User: The target is an IrrE N-terminal-like domain-containing protein from Pseudonocardiaceae: MDWGTGYDPCEHAEALGAEIVWSRKVEGLGDYRGGVIRLHPDLTQAEQRCTLAHEIVHHENRDDILGYCGIGWLDNRIEHRVHTIAARRLITVPELAEAARWSDHPIEVAEALVVDTRTLYTWLLDMTPAEYRDIRERARGRVRASLNDIRRYAARHLPRQRAG

The starting minibinder is: QKKEISLKKIAKKDRLSDQTKKIKQVLSEILQKDVEGDSDTVIIDVDDINDDIVMKIKDLLIEVKEEQQ

Predicted starting complex, target first:
């Protein structure tokens, strides 16, 4: 498989010794509890990649449901950090630059990267000015202002940290 | 922007004031400033904390929670 040039959450979970169980009983796409990652069996490929990458971070942090501190704004900020770490593993600058050469539509870019749109938006919100310049240089003449527009759109439409 | 951390649901009632004081002291050392709050709450300015400090706060609260087991 030519997947070996990027991050593979299945290989990562195996290397960590994380147990994965497929269950329709999860509320949503997946969860992590007691060293066990649970995934819904009906996930799309992109959903599976992103959900597994997310739960791997919880596994690494030893964060299960019982490990959260119970303070809403703080738990939200921890969850956002987990999303960002997962996004950073799933998407690299060269991969994004290549995907953006073919489309500036967020849904199409996310599909090319085999991630959900939340993961793409999370990555773009965390992107540094240097990374943006690097992407533009790699894609020279193909990436218009759309990545900045996508970032602005994401800032308006992704969940914000709760006020309290 | 200031946010509250309440230890009422995390610490045992007879340990609540002592654990809150301990958390404030540890956070004061991490943040290099006085940390506000009363006998069961800690007040954090979110502009003072980064992701590393967030994880330290989480670990402190989890440690208090586990001591109540």
């Amino acid at each position: 498989m030519d997947w070996g040039t990027g991050y593979d959450p299945c290989e990562h979970a195996e290397a960590l010794g994380a147990e994965i169980v497929w269950s329709r009983k999860v509320e949503g796409l997946g969860d992590y509890r007691g060293g066990v990652i649970r995934l819904h069996p009906d996930l799309t490929q992109a959903e599976q990649r992103c959900t597994l990458a997310h739960e791997i971070v919880h596994h690494e942090n030893r964060d299960d449901i019982l490990g959260y501190c119970g303070i809403g704004w703080l738990d939200n900020r921890i969850e956002h950090r987990v999303h960002t770490i997962a996004a950073r593993r799933l998407i690299t600058v060269p991969e994004l630059a290549e995907a953006a050469r073919w489309s500036d539509h967020p849904i199409e870019v996310a599909e090319a990267l085999v991630v959900d749109t939340r993961t793409l938006y999370t990555w773009l919100l965390d992107m540094t000015p240097a990374e943006y310049r690097d992407i533009r240089e790699r894609a020279r003449g193909r990436v218009r202002a759309s990545l900045n527009d996508i970032r602005r759109y994401a800032a308006r439409h992704l969940p914000r940290q709760r006020a309290g | 922007q200031k946010k509250e951390i309440s230890l009422k649901k995390i610490a045992k009632k007879d340990r609540l004031s002592d654990q809150t004081k301990k958390i404030k002291q540890v956070l004061s050392e991490i943040l290099q400033k006085d940390v506000e709050g009363d006998s069961d709450t800690v007040i954090i300015d979110v502009d003072d904390i980064n992701d590393d400090i967030v994880m330290k706060i989480k670990d402190l609260l989890i440690e208090v929670k586990e001591e109540q087991q």

Where do they meet?

Expert: The site spans target Asn61 to Thr84. A binder strand lies against target Trp73, and the binder's second helix runs past target Leu74, Arg77, Ile78 and Arg81 toward the loop containing Asp63. All structures and binding effects here are computed, not measured.

User: Binder Ile5, in that strand, packs against target Ile71 and Trp73. How does Ile5Asn change affinity?

Expert: It probably lowers it sharply, and no reliable pose emerges. A polar amide likely suits this hydrophobic patch poorly. The start remains the working design.

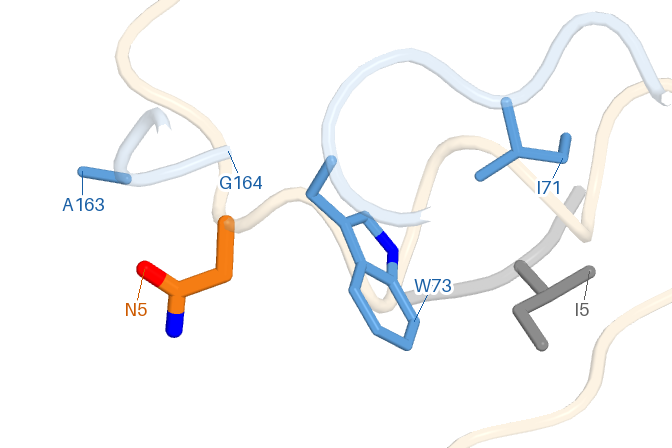
Ile5Asn overlaid on the starting pose near target Ile71 and Trp73, with the old side chain gray, the new orange and target residues blue. Dashes in these pictures mark polar contacts in a single prediction; the description keeps to bonds found in a majority of the models.

User: Nearby, binder Lys3 touches target Trp73 and Ala163. Would Lys3Leu leave binding unaffected?

Expert: No, predicted binding rises, and this becomes the working design. Leucine keeps only the Trp73 contact, plausibly offering the ring a better nonpolar partner. Binder Ile57 also reaches target Leu74.

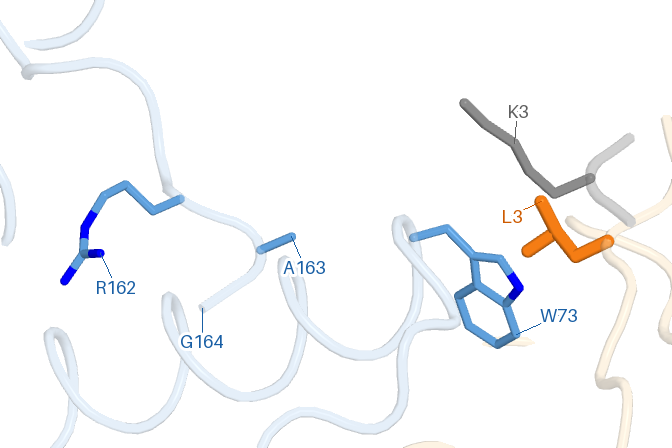
Lys3Leu with target Trp73 and Ala163.

User: Binder Glu4 hydrogen-bonds through its backbone to target Trp73, and binder Lys65 touches target Ile65. Binder Asn50 grazes target Arg77, while binder Ile53 has no lasting contact. Does Glu4Lys + Asn50Thr + Ile53Leu + Lys65Tyr strengthen the hold?

Expert: Yes, it is predicted to, and all four carry forward. Binder Tyr65 covers target Ile65 and Leu66, while the other three contact the target as before. An aromatic ring may suit that greasy loop, but no mutation is isolated.

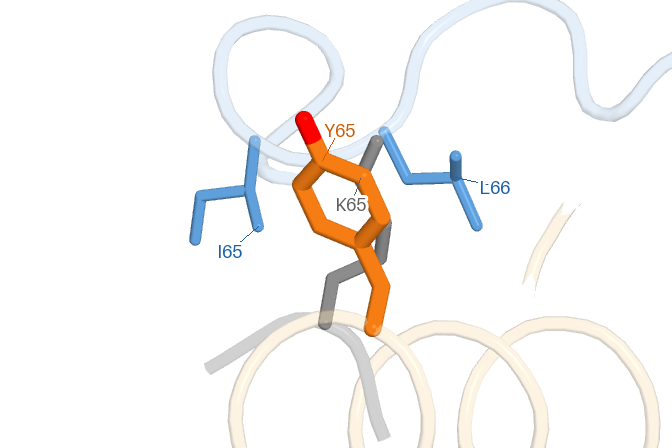
Lys65Tyr with target Ile65 and Leu66.

User: In the helix, binder Met55 rests on target Arg81. Binder Lys58 salt-bridges target Asp63, hydrogen-bonds to the backbone of target Leu66 and Gly67, and packs against target Leu66 and Ile78. What's the effect of Met55Ala + Lys58Arg?

Expert: Negative, by prediction, so both are dropped. Alanine loses steady contact. Arginine keeps the salt bridge but trades both backbone bonds for one to target Asn61. Either change could be responsible.

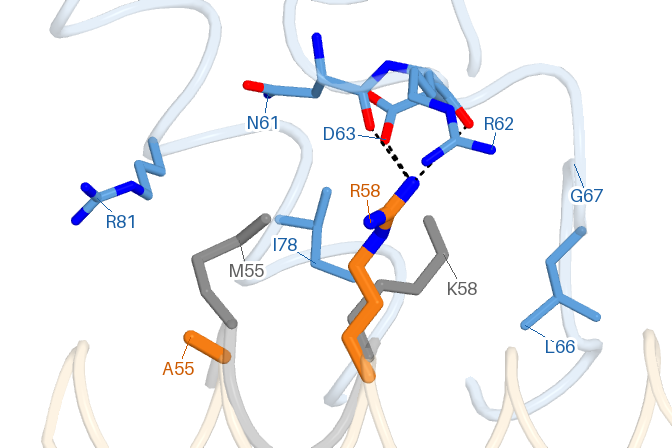
Met55Ala + Lys58Arg with target Asn61, Asp63, Leu66, Gly67, Ile78 and Arg81.

User: Binder Leu3 sits on target Trp73, and binder Ile62 on target Leu66. After Leu3Lys + Ile62Phe, does the binder attach better?

Expert: No, it is expected to attach less well, and the working design stays. Phenylalanine adds target Ile65, but binder Lys58 loses hold of target Leu66. Restoring lysine beside target Trp73 also undoes an earlier gain, so phenylalanine may not be at fault.

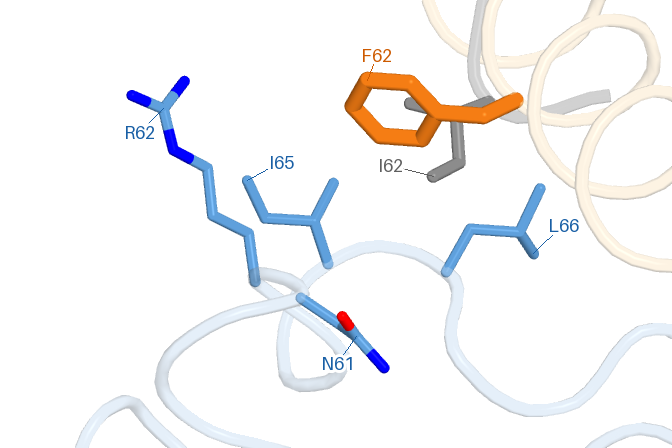
Ile62Phe with target Ile65 and Leu66.

User: Binder Lys9 skims target Cys69 and Gly70, and binder Thr50 skims target Arg77. With binder Leu3 and Lys58 placed as before, how does Leu3Ser + Lys9Tyr + Thr50Asp + Lys58Trp change affinity?

Expert: It probably lowers it, so none is kept. Binder Ser3 and Asp50 retain the old contacts, and Tyr9 makes no stable one. Tryptophan spreads over target Leu66, Cys69, Leu74 and Ile78 and hydrogen-bonds to target Asp63. Losing lysine's salt bridge and backbone bonds may outweigh that packing, though four mutations share the result.

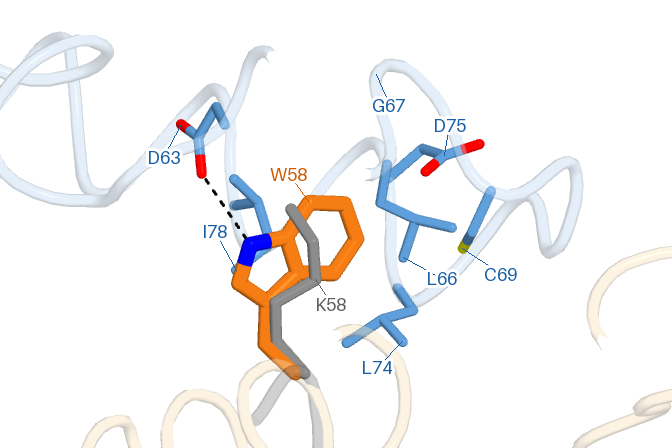
Lys58Trp with target Asp63, Leu66, Cys69, Leu74 and Ile78.

User: Binder Met55 still lies against target Arg81. Would Met55Gln leave binding unaffected?

Expert: No, computed binding drops, and methionine stays. Glutamine hydrogen-bonds to target Arg81, but binder Val54 loses target Leu74, and binder Leu61 loses target Cys69. In these surroundings, the bond apparently fails to repay the lost packing.

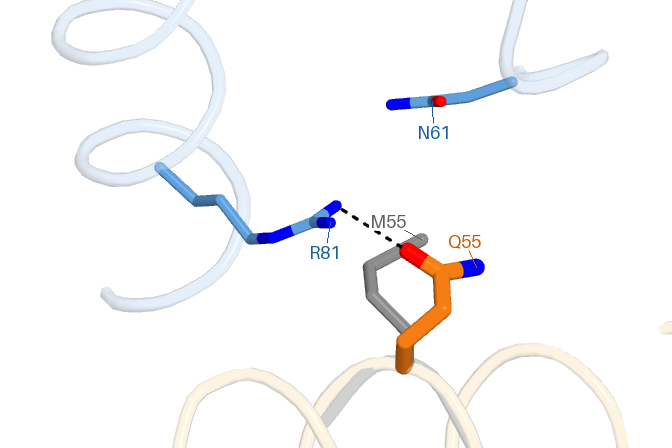
Met55Gln with target Asn61 and Arg81.

User: Binder Leu3 and the backbone of binder Lys4 meet target Trp73. Binder Ser6 brushes target Ile71, and binder Thr50 brushes target Arg77. Does Leu3Met + Lys4Ile + Ser6Met + Thr50Asp strengthen the hold?

Expert: No, predicted binding gets much weaker, and the mutant is discarded. All four positions keep their contacts. Binder Val54 loses target Leu74, but the contacts don't explain so large a drop.

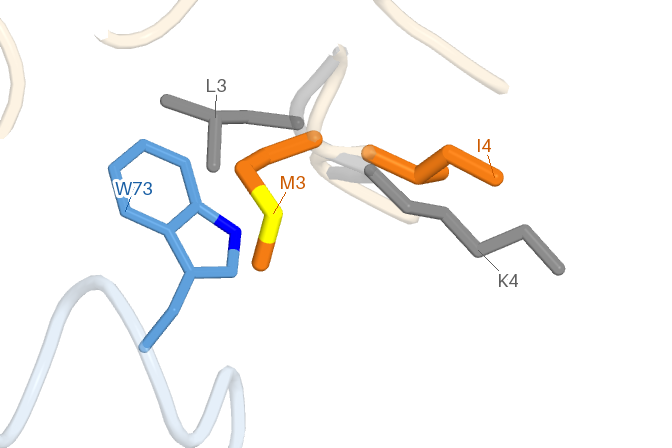
Leu3Met + Lys4Ile with target Trp73.

User: Binder Val54 packs against target Leu74, Arg77 and Ile78, and binder Met55 against target Arg81. What's the effect of Val54Ala + Met55Gln?

Expert: Positive, in the prediction, making this the working design. Alanine touches only target Arg77. Glutamine hydrogen-bonds to target Arg81 and now packs against it and target Ile78, while binder Asp51 gains a hydrogen bond to target His80. Since Met55Gln alone loses ground, the smaller neighbor may let the helix settle into a better fit.

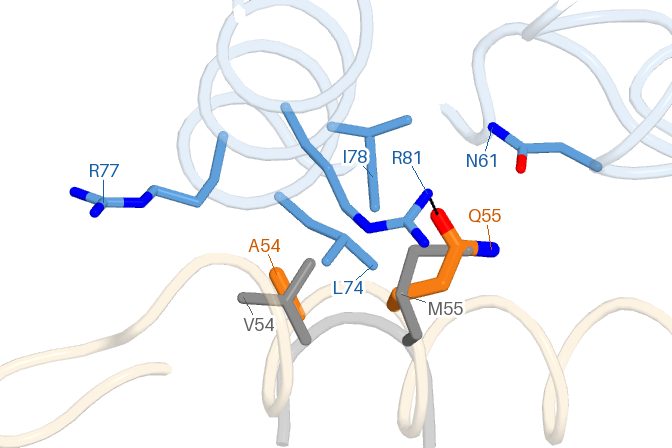
Val54Ala + Met55Gln with target Leu74, Arg77, Ile78 and Arg81.

User: Binder Leu3 remains against target Trp73. After Leu3Gln, does the binder attach better?

Expert: No, modelled attachment is poorer, so leucine stays. Glutamine still touches the ring, but binder Ile49 loses its packing on target Trp73 and Arg77, despite new contacts elsewhere. As with lysine, a polar tip seems less suitable here.

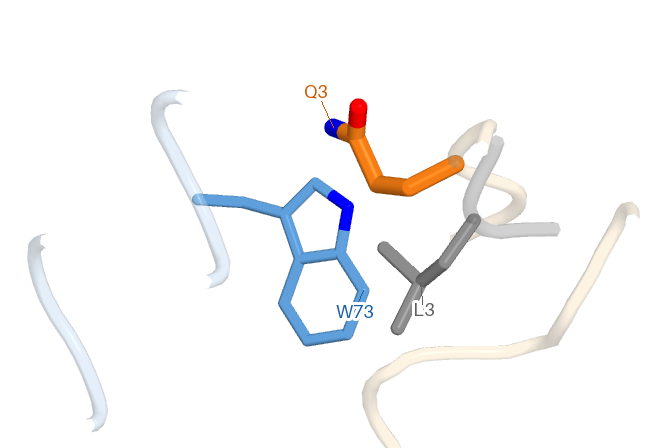
Leu3Gln with target Trp73.

User: Binder Ala54 touches target Arg77, and binder Lys58 grips the loop around target Asp63. How does Ala54Thr + Lys58Arg change affinity?

Expert: It probably lowers it greatly, and neither is kept. Threonine hydrogen-bonds to target Arg77 and reaches target Leu74 and Ile78, but binder Gln55 loses its packing. Arginine keeps the salt bridge yet loses target Leu66. Added bulk at either position may disturb the helix's fit.

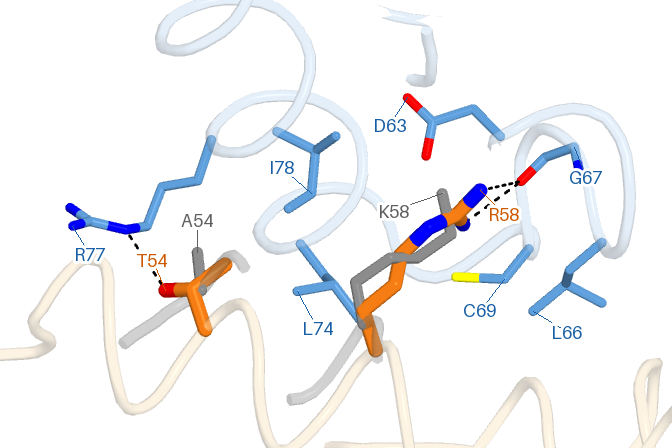
Ala54Thr + Lys58Arg with target Asp63, Leu66, Leu74, Arg77 and Ile78.

User: Binder Ile49, in a loop, packs against target Trp73 and Arg77, with a backbone hydrogen bond to the latter. Would Ile49Glu leave binding unaffected?

Expert: No, binding is expected to drop, so isoleucine stays. Glutamate touches both residues and salt-bridges target Arg77, but the backbone bond disappears. An exposed ion pair may not compensate for that bond and a nonpolar partner for the tryptophan.

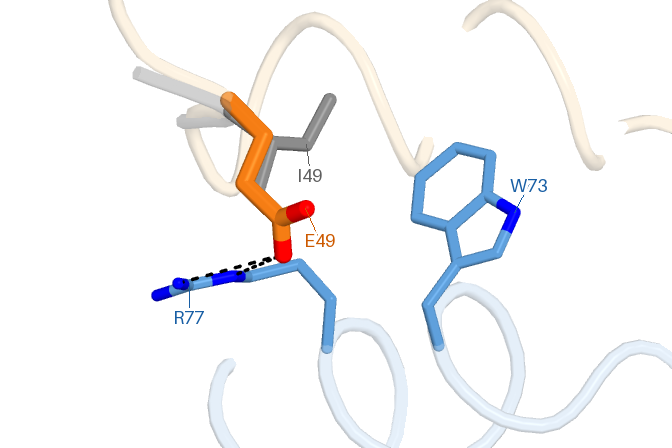
Ile49Glu with target Trp73 and Arg77.

User: Binder Asp51 salt-bridges target Arg77, hydrogen-bonds to target His80 and touches target Arg81. Binder Ile5, Ala54 and Ile57 meet target Trp73, Arg77 and Leu74, respectively. Does Ile5Val + Asp51Phe + Ala54Val + Ile57Gln strengthen the hold?

Expert: No, predicted binding is far weaker, with no dependable pose, and the working design stands. Removing the acid beside two arginines could be costly, as could altering the hydrophobic contacts. The effects can't be separated.

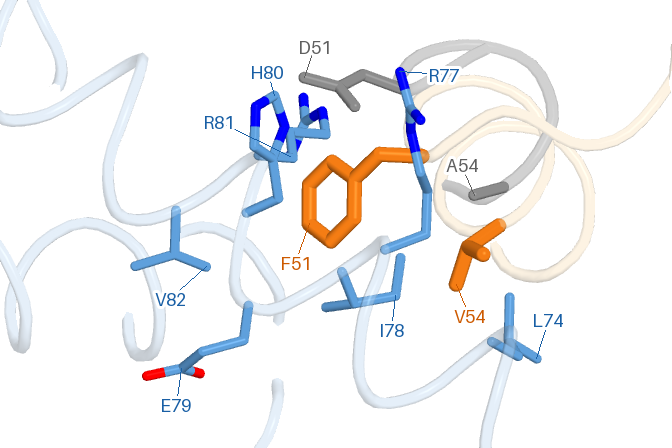
Asp51Phe + Ala54Val overlaid on the working design's pose near target Leu74, Arg77, His80 and Arg81.

User: Binder Tyr65 covers target Ile65 and Leu66, while binder Glu66 touches target Ile65 and salt-bridges target Arg62. Binder Asp51 and Lys58 still pair with target Arg77 and Asp63. What's the effect of Asp51Trp + Lys58Met + Tyr65Trp + Glu66Gln?

Expert: Strongly negative, as computed, so nothing carries forward. The binder's placement becomes uncertain. Stripping the charges behind those salt bridges is a plausible cause, though no single mutation can be blamed.

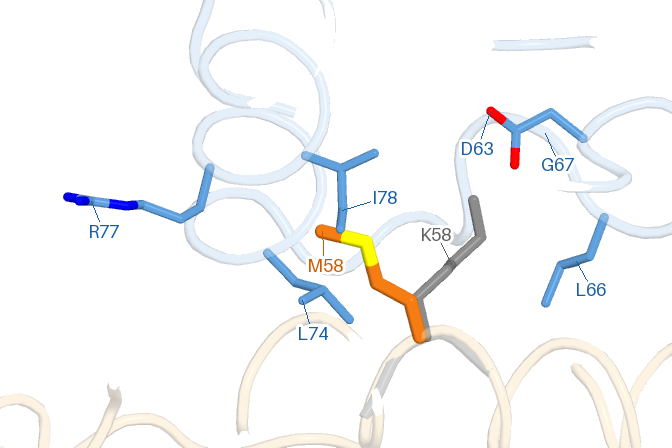
Lys58Met overlaid on the working design's pose near target Asp63, Leu66, Gly67 and Ile78.

User: Binder Gln55 packs against target Ile78 and Arg81, hydrogen-bonding to the latter. After Gln55Glu, does the binder attach better?

Expert: No, it is predicted to attach far less well, and glutamine stays. Glutamate salt-bridges target Arg81 but leaves target Ile78. Binder Asp51, Ile57 and Lys58 also lose contacts with target His80, Leu74 and Leu66, respectively. The charge may pull the helix out of position.

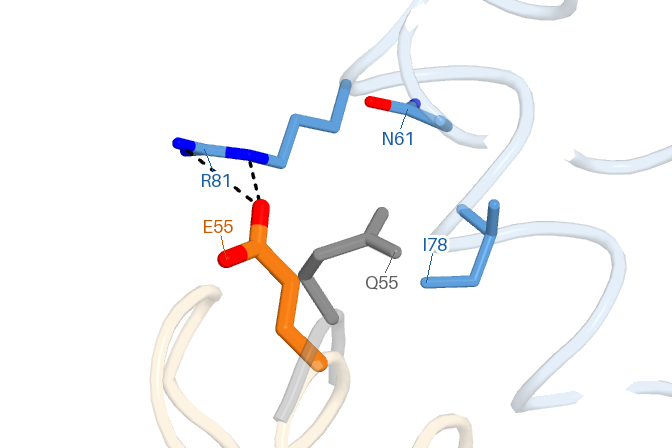
Gln55Glu with target Asn61, Ile78 and Arg81.

User: Binder Leu3 lies on target Trp73, and binder Asp51 engages target Arg77, His80 and Arg81. How does Leu3Ile + Asp51Asn change affinity?

Expert: It probably lowers it sharply, leaving no trustworthy pose, so both are rejected. Asparagine resembles aspartate but cannot form a salt bridge, which may matter, though isoleucine's different branching could contribute.

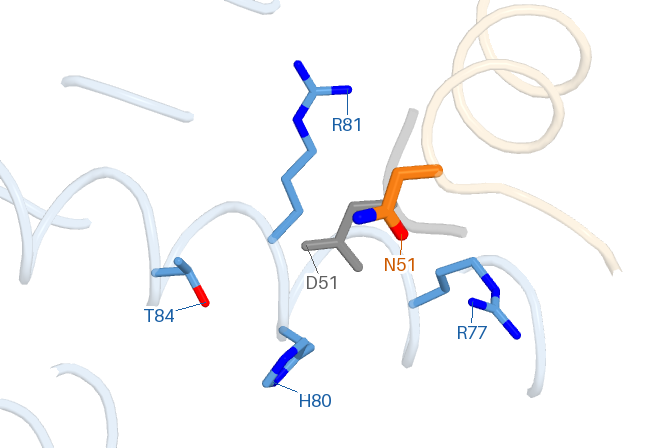
Asp51Asn with target Arg77, His80, Arg81 and Thr84.

User: Which design is best overall?

Expert: The one carrying Lys3Leu + Glu4Lys + Asn50Thr + Ile53Leu + Val54Ala + Met55Gln + Lys65Tyr, predicted to bind far better than the start, with a confidently modelled interface: QKLKISLKKIAKKDRLSDQTKKIKQVLSEILQKDVEGDSDTVIIDVDDITDDLAQKIKDLLIEVYEEQQ

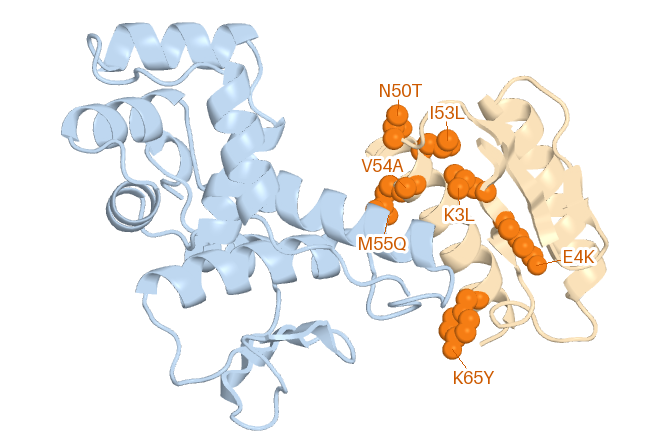
The final complex, with the target pale blue, the binder pale orange and side chains differing from the start as orange spheres.

User: What does this target want from a binder?

Expert: The predictions favor hydrophobic side chains around target Trp73, namely binder Leu3, Ile5 and Ile49, with a backbone hydrogen bond from position 4. Along the helix, they favor small Ala54 paired with neutral Gln55, which reaches target Ile78 and Arg81.

They also appear to favor binder Asp51 facing target Arg77 and His80, and binder Lys58 facing target Asp63 and the loop backbone, although these are only ever changed alongside other positions. Completing the modelled interface, binder Ile57 meets target Leu74, binder Ile62 and Tyr65 cover target Ile65 and Leu66, and binder Glu66 pairs with target Arg62.

The predictions argue against polar replacements around target Trp73 and, less conclusively, against changing binder positions 51 and 58 or enlarging 54 beside Gln55. Nor do they reward adding an acid just because a target arginine is near: glutamate at binder position 49 or 55 gains a salt bridge yet weakens predicted binding.